# Substitutions in a minibinder against dTDP-4-dehydrorhamnose 3,5-epimerase

The target was bacterial dTDP-4-dehydrorhamnose 3,5-epimerase.

Target sequence: MNVIKTEIPDVLIFEPKVFSDERGFFMESFNQTVFEEAVGRKIEFVQDNHSKSTKGVLRGLHYQVEPYAQGKLVRCIAGEVFDVAVDIRKDSETFGKWIGVNLSSENKRQLWIPEGFAHGFLVLSEEAEFLYKTTNFYNPRSDRGVAWNDPYIGINWPLINNPLLSDKDSKQPFLFR

Starting binder sequence: FTNLEKIKFIRDRIIEMTKDLANGKAPNPAQTLQNIIKLLKLIVKAIRRIKRKAAAGLSDDDEDDEDDDQ

Predicted structure:
């Protein structure tokens, strides 16, 4: 397992060790001890989510507020996405900064997105299957969003055309009014 | 966040985006330029809010007017 630090110190990229031959590949896609050593604290994942989306779909930006805040370990198991984490912790030195990473079945990268971050992704391939673990259960009353195109955050999405959004994701607020 | 705090935040974001353009780190330079333009317009809006509050005898800490839109 290779661990890559990003410009936002709490956001980590994980690259599994892949063993390949003519029949295919094997990797240890998650190891609790290795993961917790890299993060530097105990992490308990309680829910796994799986989605499939088509090219140009953008989901996000989503987070849950305390006491139902979610850390997420995300990966793309088929296709490719541009994955984004945004620091929304008000007292953070990196408040409003974002990290964007290409996640794909080919690069097998995973992104750790701690509690207090908003998350979203854009599908780059014809289809993408997105799989992630969360540290807390979905709670609809704590569910919040930030606009995908928020000018204060200024995410550089690799868009060719307008993204395909749910009604909910098209109506999220900006970071500031 | 007060309007002054918003202005300071926007200033720092514009500086960072400008550095990204200069260093070839902006994956979509046209979008980054459009974002900078949007941020400059938001600075003007925040300055106008500070001026309106001062004329009304309010401080920047007071709530903005609800009909204070683009």
């Amino acid at each position: 397992m290779n661990v890559i630090k990003t410009e936002i110190p709490d956001v980590l990229i994980f690259e599994p060790k892949v063993f390949s031959d003519e029949r295919g590949f094997f990797m240890e896609s998650f190891n609790q001890t290795v993961f917790e050593e890299a993060v530097g604290r105990k992490i308990e994942f309680v829910q796994d989510n799986h989605s499939k989306s088509t090219k140009g779909v953008l989901r996000g930006l989503h987070y849950q507020v305390e006491p139902y805040a979610q850390g997420k370990l995300v990966r793309c198991i088929a296709g490719e996405v541009f994955d984004v984490a945004v620091d929304i912790r008000k007292d953070s030195e990196t408040f409003g900064k974002w990290i964007g990473v290409n996640l794909s079945s080919e690069n097998k990268r995973q992104l750790w997105i701690p509690e207090g971050f908003a998350h979203g992704f854009l599908v780059l391939s014809e289809e993408a299957e997105f799989l992630y673990k969360t540290t807390n259960f979905y709670n609809p009353r704590s569910d919040r969003g930030v606009a995908w195109n928020d000018p204060y955050i200024g995410i550089n999405w690799p868009l060719i055309n307008n993204p395909l959004l749910s009604d909910k994701d098209s109506k999220q607020p900006f970071l500031f009014r | 966040f007060t309007n002054l705090e918003k202005i300071k935040f926007i200033r720092d974001r514009i500086i960072e985006m400008t550095k990204d353009l200069a260093n070839g780190k902006a994956p979509n330079p046209a979008q980054t330029l459009q974002n900078i333009i949007k941020l400059l317009k938001l600075i003007v809006k925040a300055i106008r809010r500070i001026k309106r509050k001062a004329a009304a005898g309010l401080s920047d800490d007071d709530e903005d007017d609800e009909d204070d839109d683009q």

All structures and binding effects described here came from computation, and none was measured.

## Trial 1: E16D

E16D left the ranking about where it was. In the binder's first helix, Glu16 only grazed the target's Lys97, whereas the shorter Asp16 formed a salt bridge with it. Both side chains are negatively charged, which may explain why they served about equally well beside a lysine. The starting design remained the parent sequence.

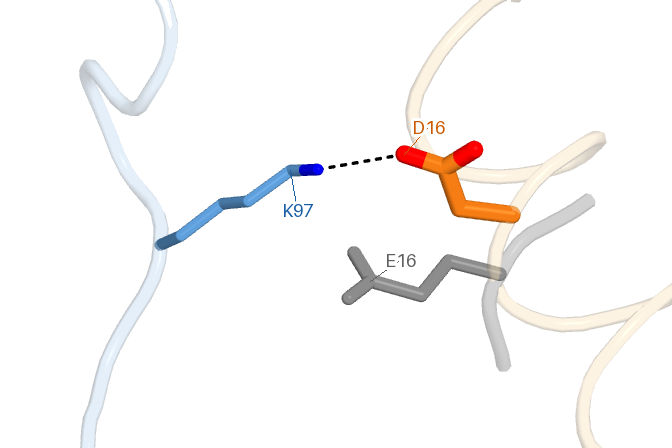
E16D and the target's Lys97, with the old side chain in gray, the new one in orange and target residues in blue. Throughout, dashed lines are the polar contacts of just the one model drawn; a bond that most other predictions lack is treated as absent in the text.

## Trial 2: L39F

With L39F, predicted binding was essentially unchanged. Leucine and phenylalanine at this position in the second helix both rested against the target's Tyr152. The binder shifted, gaining contacts such as Lys6 against the target's Tyr152 and losing others, such as Lys38 against the target's Pro151. The larger ring seemed to be accommodated without net benefit, and it was not kept.

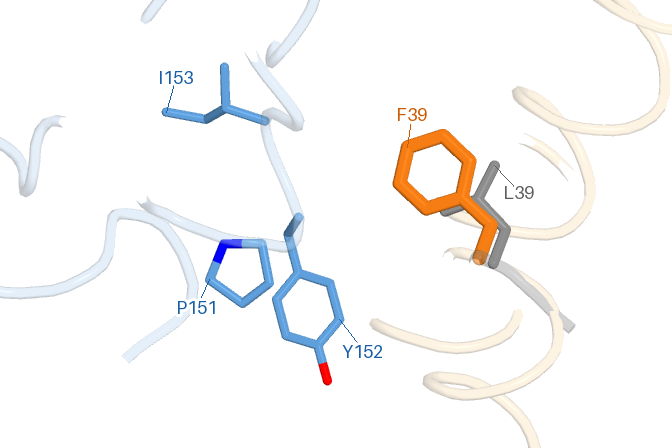
L39F near the target's Pro151, Tyr152 and Ile153, with the old binder laid onto the new pose.

## Trial 3: F9Y+T32S

F9Y+T32S ranked about level with the parent sequence. In the first helix, Tyr9 preserved the packing of Phe9 against the target's Phe95, Gly96, Tyr152 and Phe176, and added a hydrogen bond to the Tyr152 backbone. In the second helix, Ser32 lost the hydrogen bond that Thr32 had made to the target's Asn156. A gain and a loss may have cancelled, or neither may have mattered much. The pair was set aside.

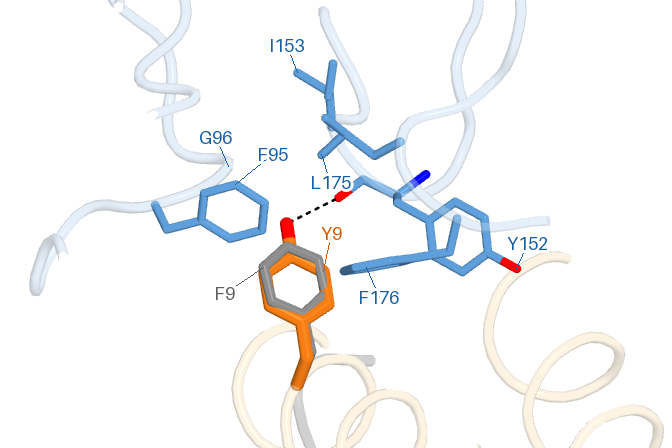
F9Y among the target's Phe95, Gly96, Tyr152 and Phe176.

## Trial 4: D62E

The calculation was indifferent to D62E. Neither acidic side chain at this binder loop position made a lasting contact with the target. Elsewhere, the hydrogen bond from the binder's Thr32 to the target's Asn156 disappeared at no evident cost, suggesting that it contributed little. The parent sequence stayed the same.

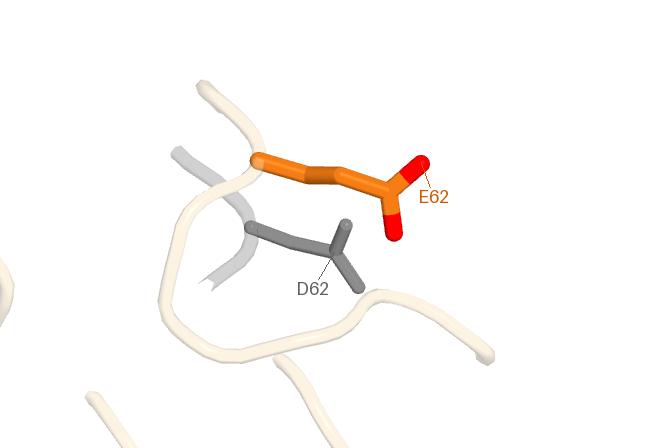
D62E, with no target residue near enough to be drawn.

## Trial 5: L42K

L42K was predicted to bind more weakly. Leu42, in the second helix, had lain against the target's Pro151 and Tyr152. The lysine variant could not be placed on the target with confidence, so its contacts could not be read. One plausible cause is that a charged group is costly to remove from water and set against nonpolar rings. Leu42 was retained.

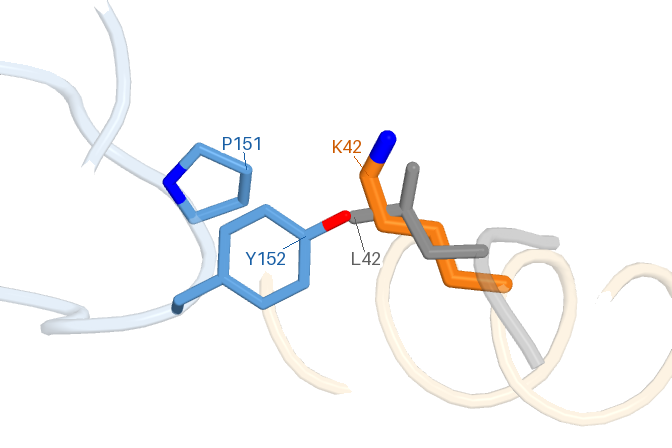
L42K with the target's Pro151 and Tyr152.

## Trial 6: I10M

I10M gave a predicted gain. Met10, in the first helix, packed against the target's Tyr152 as Ile10 had. Elsewhere, the binder's Asn35 gained a hydrogen bond to the backbone of the target's Gly154, while the binder's Arg49 lost its bond to the backbone of the target's Arg177. Unbranched, flexible methionine may have let the helices settle differently, though the contacts gave no clear explanation. This variant became the parent sequence.

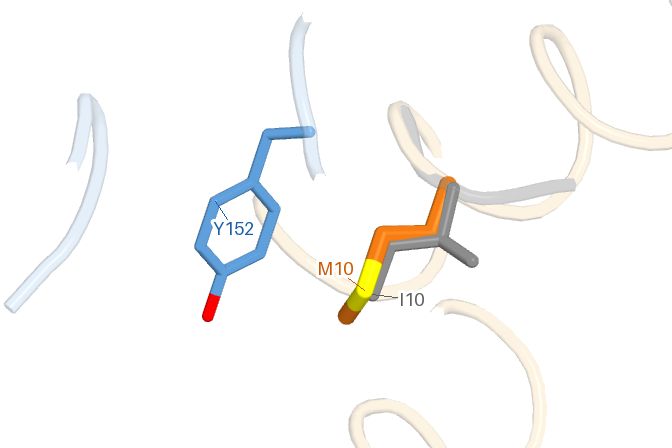
I10M beside the target's Tyr152.

## Trial 7: L39K

L39K was disfavored by the calculation. Lys39 made a hydrogen bond to the backbone of the target's Tyr152 in place of leucine's packing against that residue, and the binder's Arg13 lost its bond to the backbone of the target's Ile153. Since phenylalanine had been tolerated here, the position appeared to need a nonpolar surface more than a polar contact. Leu39 stayed.

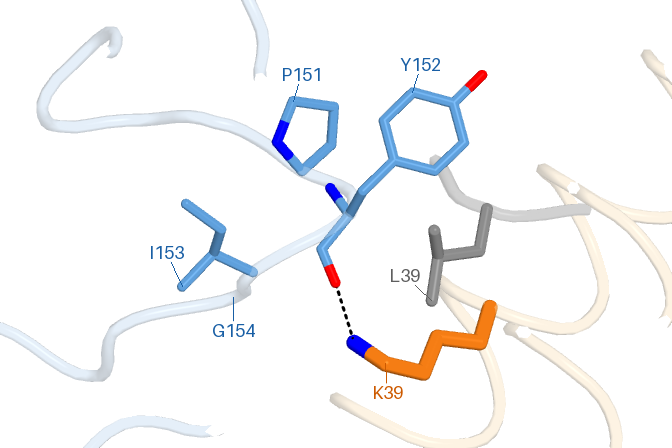
L39K alongside the target's Pro151, Tyr152, Ile153 and Gly154.

## Trial 8: E16K

E16K ranked lower than the parent sequence. By this stage Glu16 formed a salt bridge with the target's Lys97, whereas Lys16 found no stable partner. The binder's Asn35 also lost its hydrogen bonds to the target's Gly154 and Asn156. Together with the neutral result for aspartate, this suggested that the charge at position 16 mattered more than the length of the side chain. The substitution was dropped.

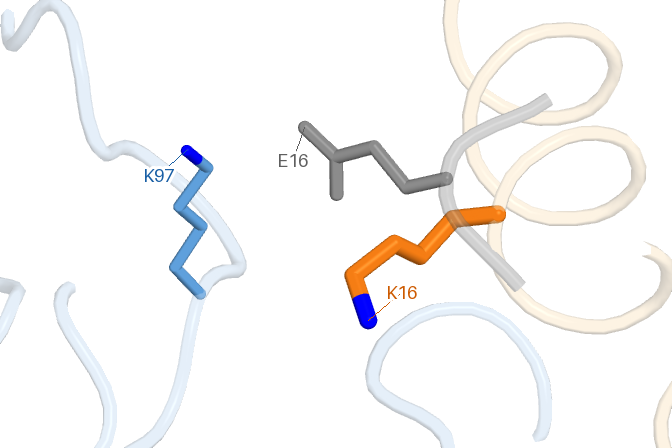
E16K and the target's Lys97.

## Trial 9: F9Y+A26T

F9Y+A26T was predicted to bind more tightly. Tyr9 again kept the aromatic packing and added a hydrogen bond to the backbone of the target's Tyr152. In the loop between the binder's helices, Thr26 brushed the target's Asn156, where Ala26 had made no persistent contact. The new hydrogen bond is a tempting explanation, but F9Y had brought no gain in trial 3, with a different partner and parent sequence. Neither substitution could be credited alone, and both were carried forward.

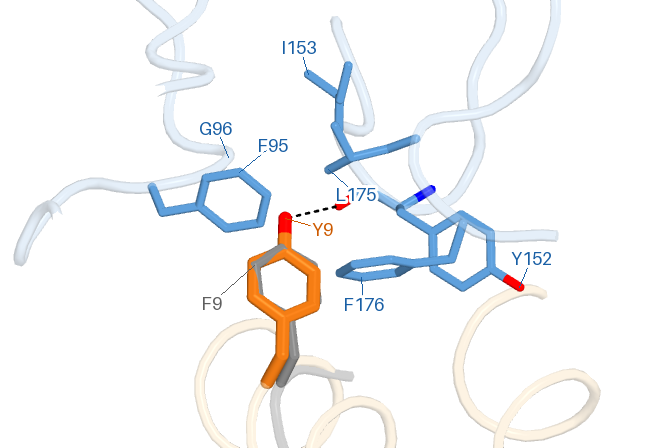
F9Y with the target's Phe95, Gly96, Tyr152 and Phe176 around it.

## Trial 10: A30Q+N35A

A30Q+N35A produced a predicted loss. Both positions lay in the second helix, where residue 30 engaged the target neither before nor after. Asn35 had hydrogen-bonded to the target's Asn156 and the backbone of Gly154, which alanine's methyl group cannot do. New bonds from the binder's Gln31 and Thr32, to the target's Trp157 backbone and Asn156 respectively, apparently did not compensate. Removal of Asn35 was the likelier cause, although it was not tested separately. Neither substitution was kept.

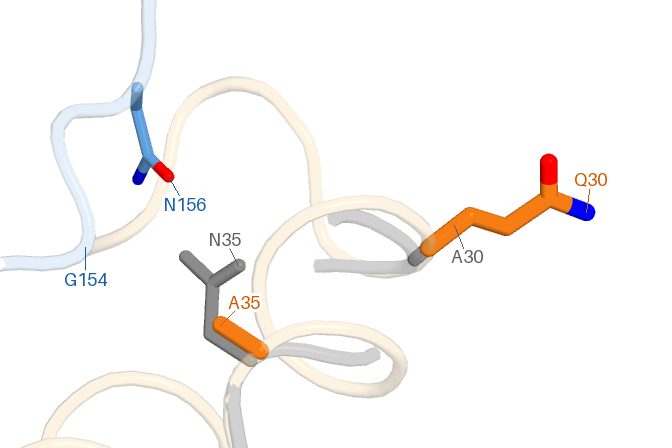
A30Q+N35A with the target's Gly154 and Asn156.

## Trial 11: Y9F+E66D

The Y9F+E66D variant was expected to be a weaker binder. Phe9 held the same packing but gave up the hydrogen bond to the backbone of the target's Tyr152. Binder loop residue 66 only skimmed the target's Arg177, whether as glutamate or aspartate. Read with trial 9, this pointed to a useful tyrosine hydroxyl in this pose, although the accompanying substitution again left room for doubt. The parent sequence was unchanged.

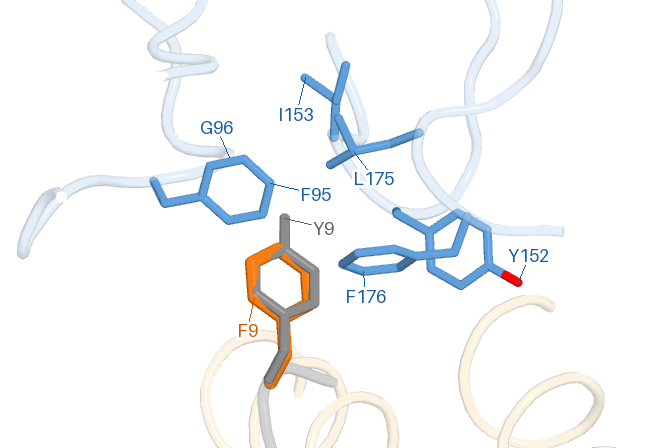
Y9F amid the target's Phe95, Gly96, Tyr152 and Phe176.

## Trial 12: M17Y

M17Y brought a large predicted gain. Met17, in the first helix, had scarcely reached the target's Ile153, whereas Tyr17 formed a hydrogen bond to the backbone of the target's Pro151.

The binder also moved. Its Met10 switched from the target's Tyr152 to Phe176, its Arg13 came to lie against Tyr152, and its Pro27 met the target's Asn156. Its Tyr9 lost both the Gly96 contact and the bond to the Tyr152 backbone. Tyrosine holds a hydroxyl at the end of a rigid ring, which may have anchored this new arrangement. The variant became the parent sequence.

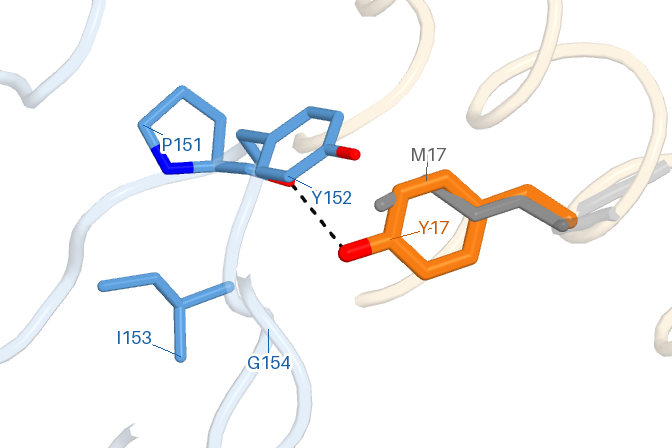
M17Y near the target's Pro151, Tyr152, Ile153 and Gly154, with the old binder superimposed on the new pose.

## Trial 13: Y9R+K38E

Y9R+K38E made no appreciable difference to the ranking. Arg9 still packed against the target's Tyr152 and Phe176, though no longer against Phe95. In the second helix, Glu38 leaned on the target's Pro151 as Lys38 had, and Leu42 gained a contact with the target's Arg177. Charged side chains can pack through their carbon segments, which may explain the tolerance, but opposing effects could also have cancelled. The pair was not adopted.

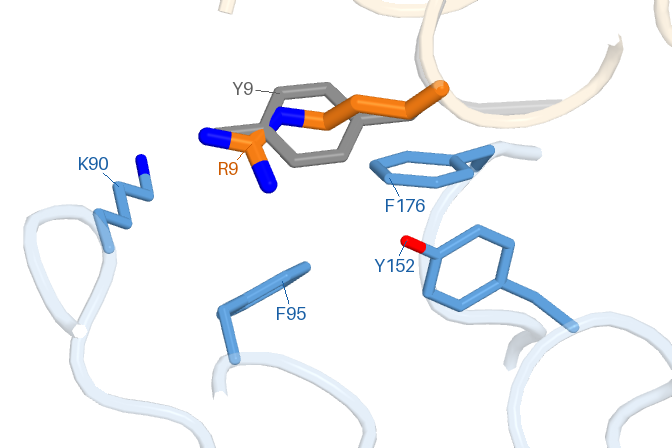
Y9R with the target's Lys90, Phe95, Tyr152 and Phe176.

## Trial 14: R49L

R49L ranked far lower. Arg49, in the second helix, was by now bonded to the backbone of the target's Arg177 again, and Leu49 had no sustained contact. The binder's Met10 returned from the target's Phe176 to Tyr152, its Tyr9 regained the Tyr152 backbone bond, and its Arg13 stopped packing against that residue. Trial 6 had ranked higher despite losing the Arg49 hydrogen bond, so arginine may have mattered particularly in supporting the newer arrangement. Arg49 was retained.

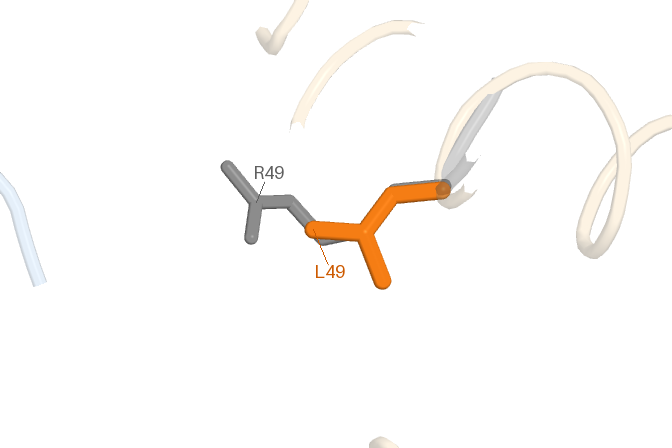
R49L, with the old binder laid onto the new pose and no target residue close enough to be drawn.

## Trial 15: Y17F

Y17F was strongly disfavored by the calculation. Phe17 lost the hydrogen bond to the backbone of the target's Pro151 and made only glancing contact with Pro151, Ile153 and Gly154. The binder's Tyr9 and Met10 fell back to their earlier contacts with the target's Tyr152, and its Arg13 approached the like charge of the target's Lys97. Because only the hydroxyl was removed, this was good evidence that the benefit of Tyr17 depended on its hydrogen bond. Tyr17 stayed.

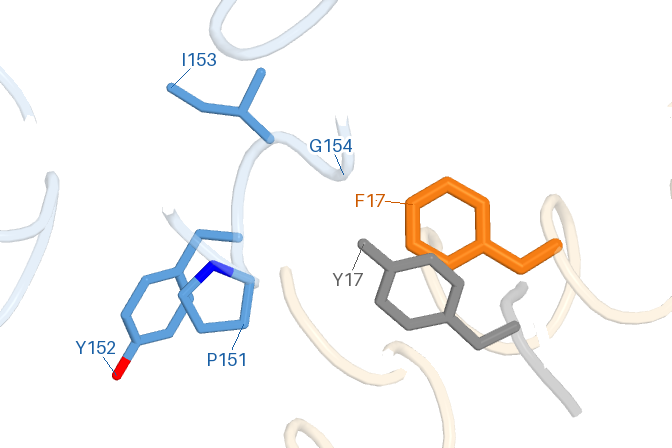
Y17F beside the target's Pro151, Tyr152, Ile153 and Gly154.

## The final design

The best design came from trial 12. It carried F9Y+I10M+M17Y+A26T, ranked far higher than the start and had a confidently predicted interface.

Final binder sequence: FTNLEKIKYMRDRIIEYTKDLANGKTPNPAQTLQNIIKLLKLIVKAIRRIKRKAAAGLSDDDEDDEDDDQ

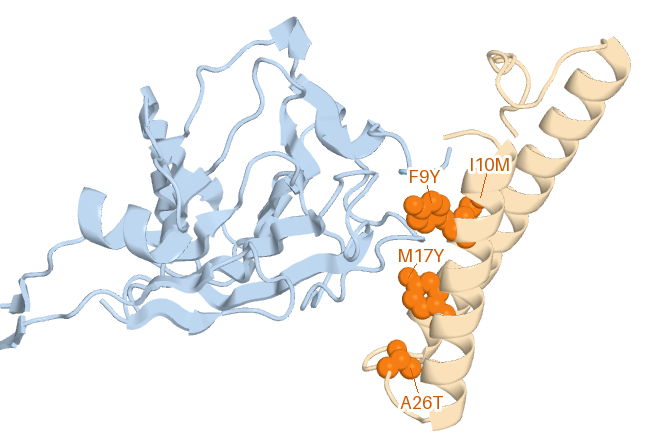
The whole final complex, with the target in pale blue, the binder in pale orange and the side chains that differ from the start as orange spheres.

## What this target wants from a binder

The predictions favored nonpolar packing around the target's Pro151, Tyr152 and Phe176, secured by hydrogen bonds to the backbone of its loops. The clearest preferences on the binder were for Tyr17, whose hydroxyl reached Pro151, and Arg49, which reached Arg177.

For packing, the calculation preferred methionine to isoleucine at binder position 10, accepted leucine or phenylalanine at 39, and favored leucine over lysine at 42, which finally lay against the target's Phe174. Position 9 suited a large side chain: tyrosine seemed better than phenylalanine in the earlier pose, and arginine was later tolerated alongside K38E. An acidic residue was favored at 16, opposite the target's Lys97, and probably asparagine at 35. The binder's Phe1, Lys6, Arg13 and Pro27 also made contacts but were never varied.

The predictions argued against lysine at binder positions 16, 39 and 42, and most strongly against removing the hydroxyl of Tyr17 or replacing Arg49 with leucine.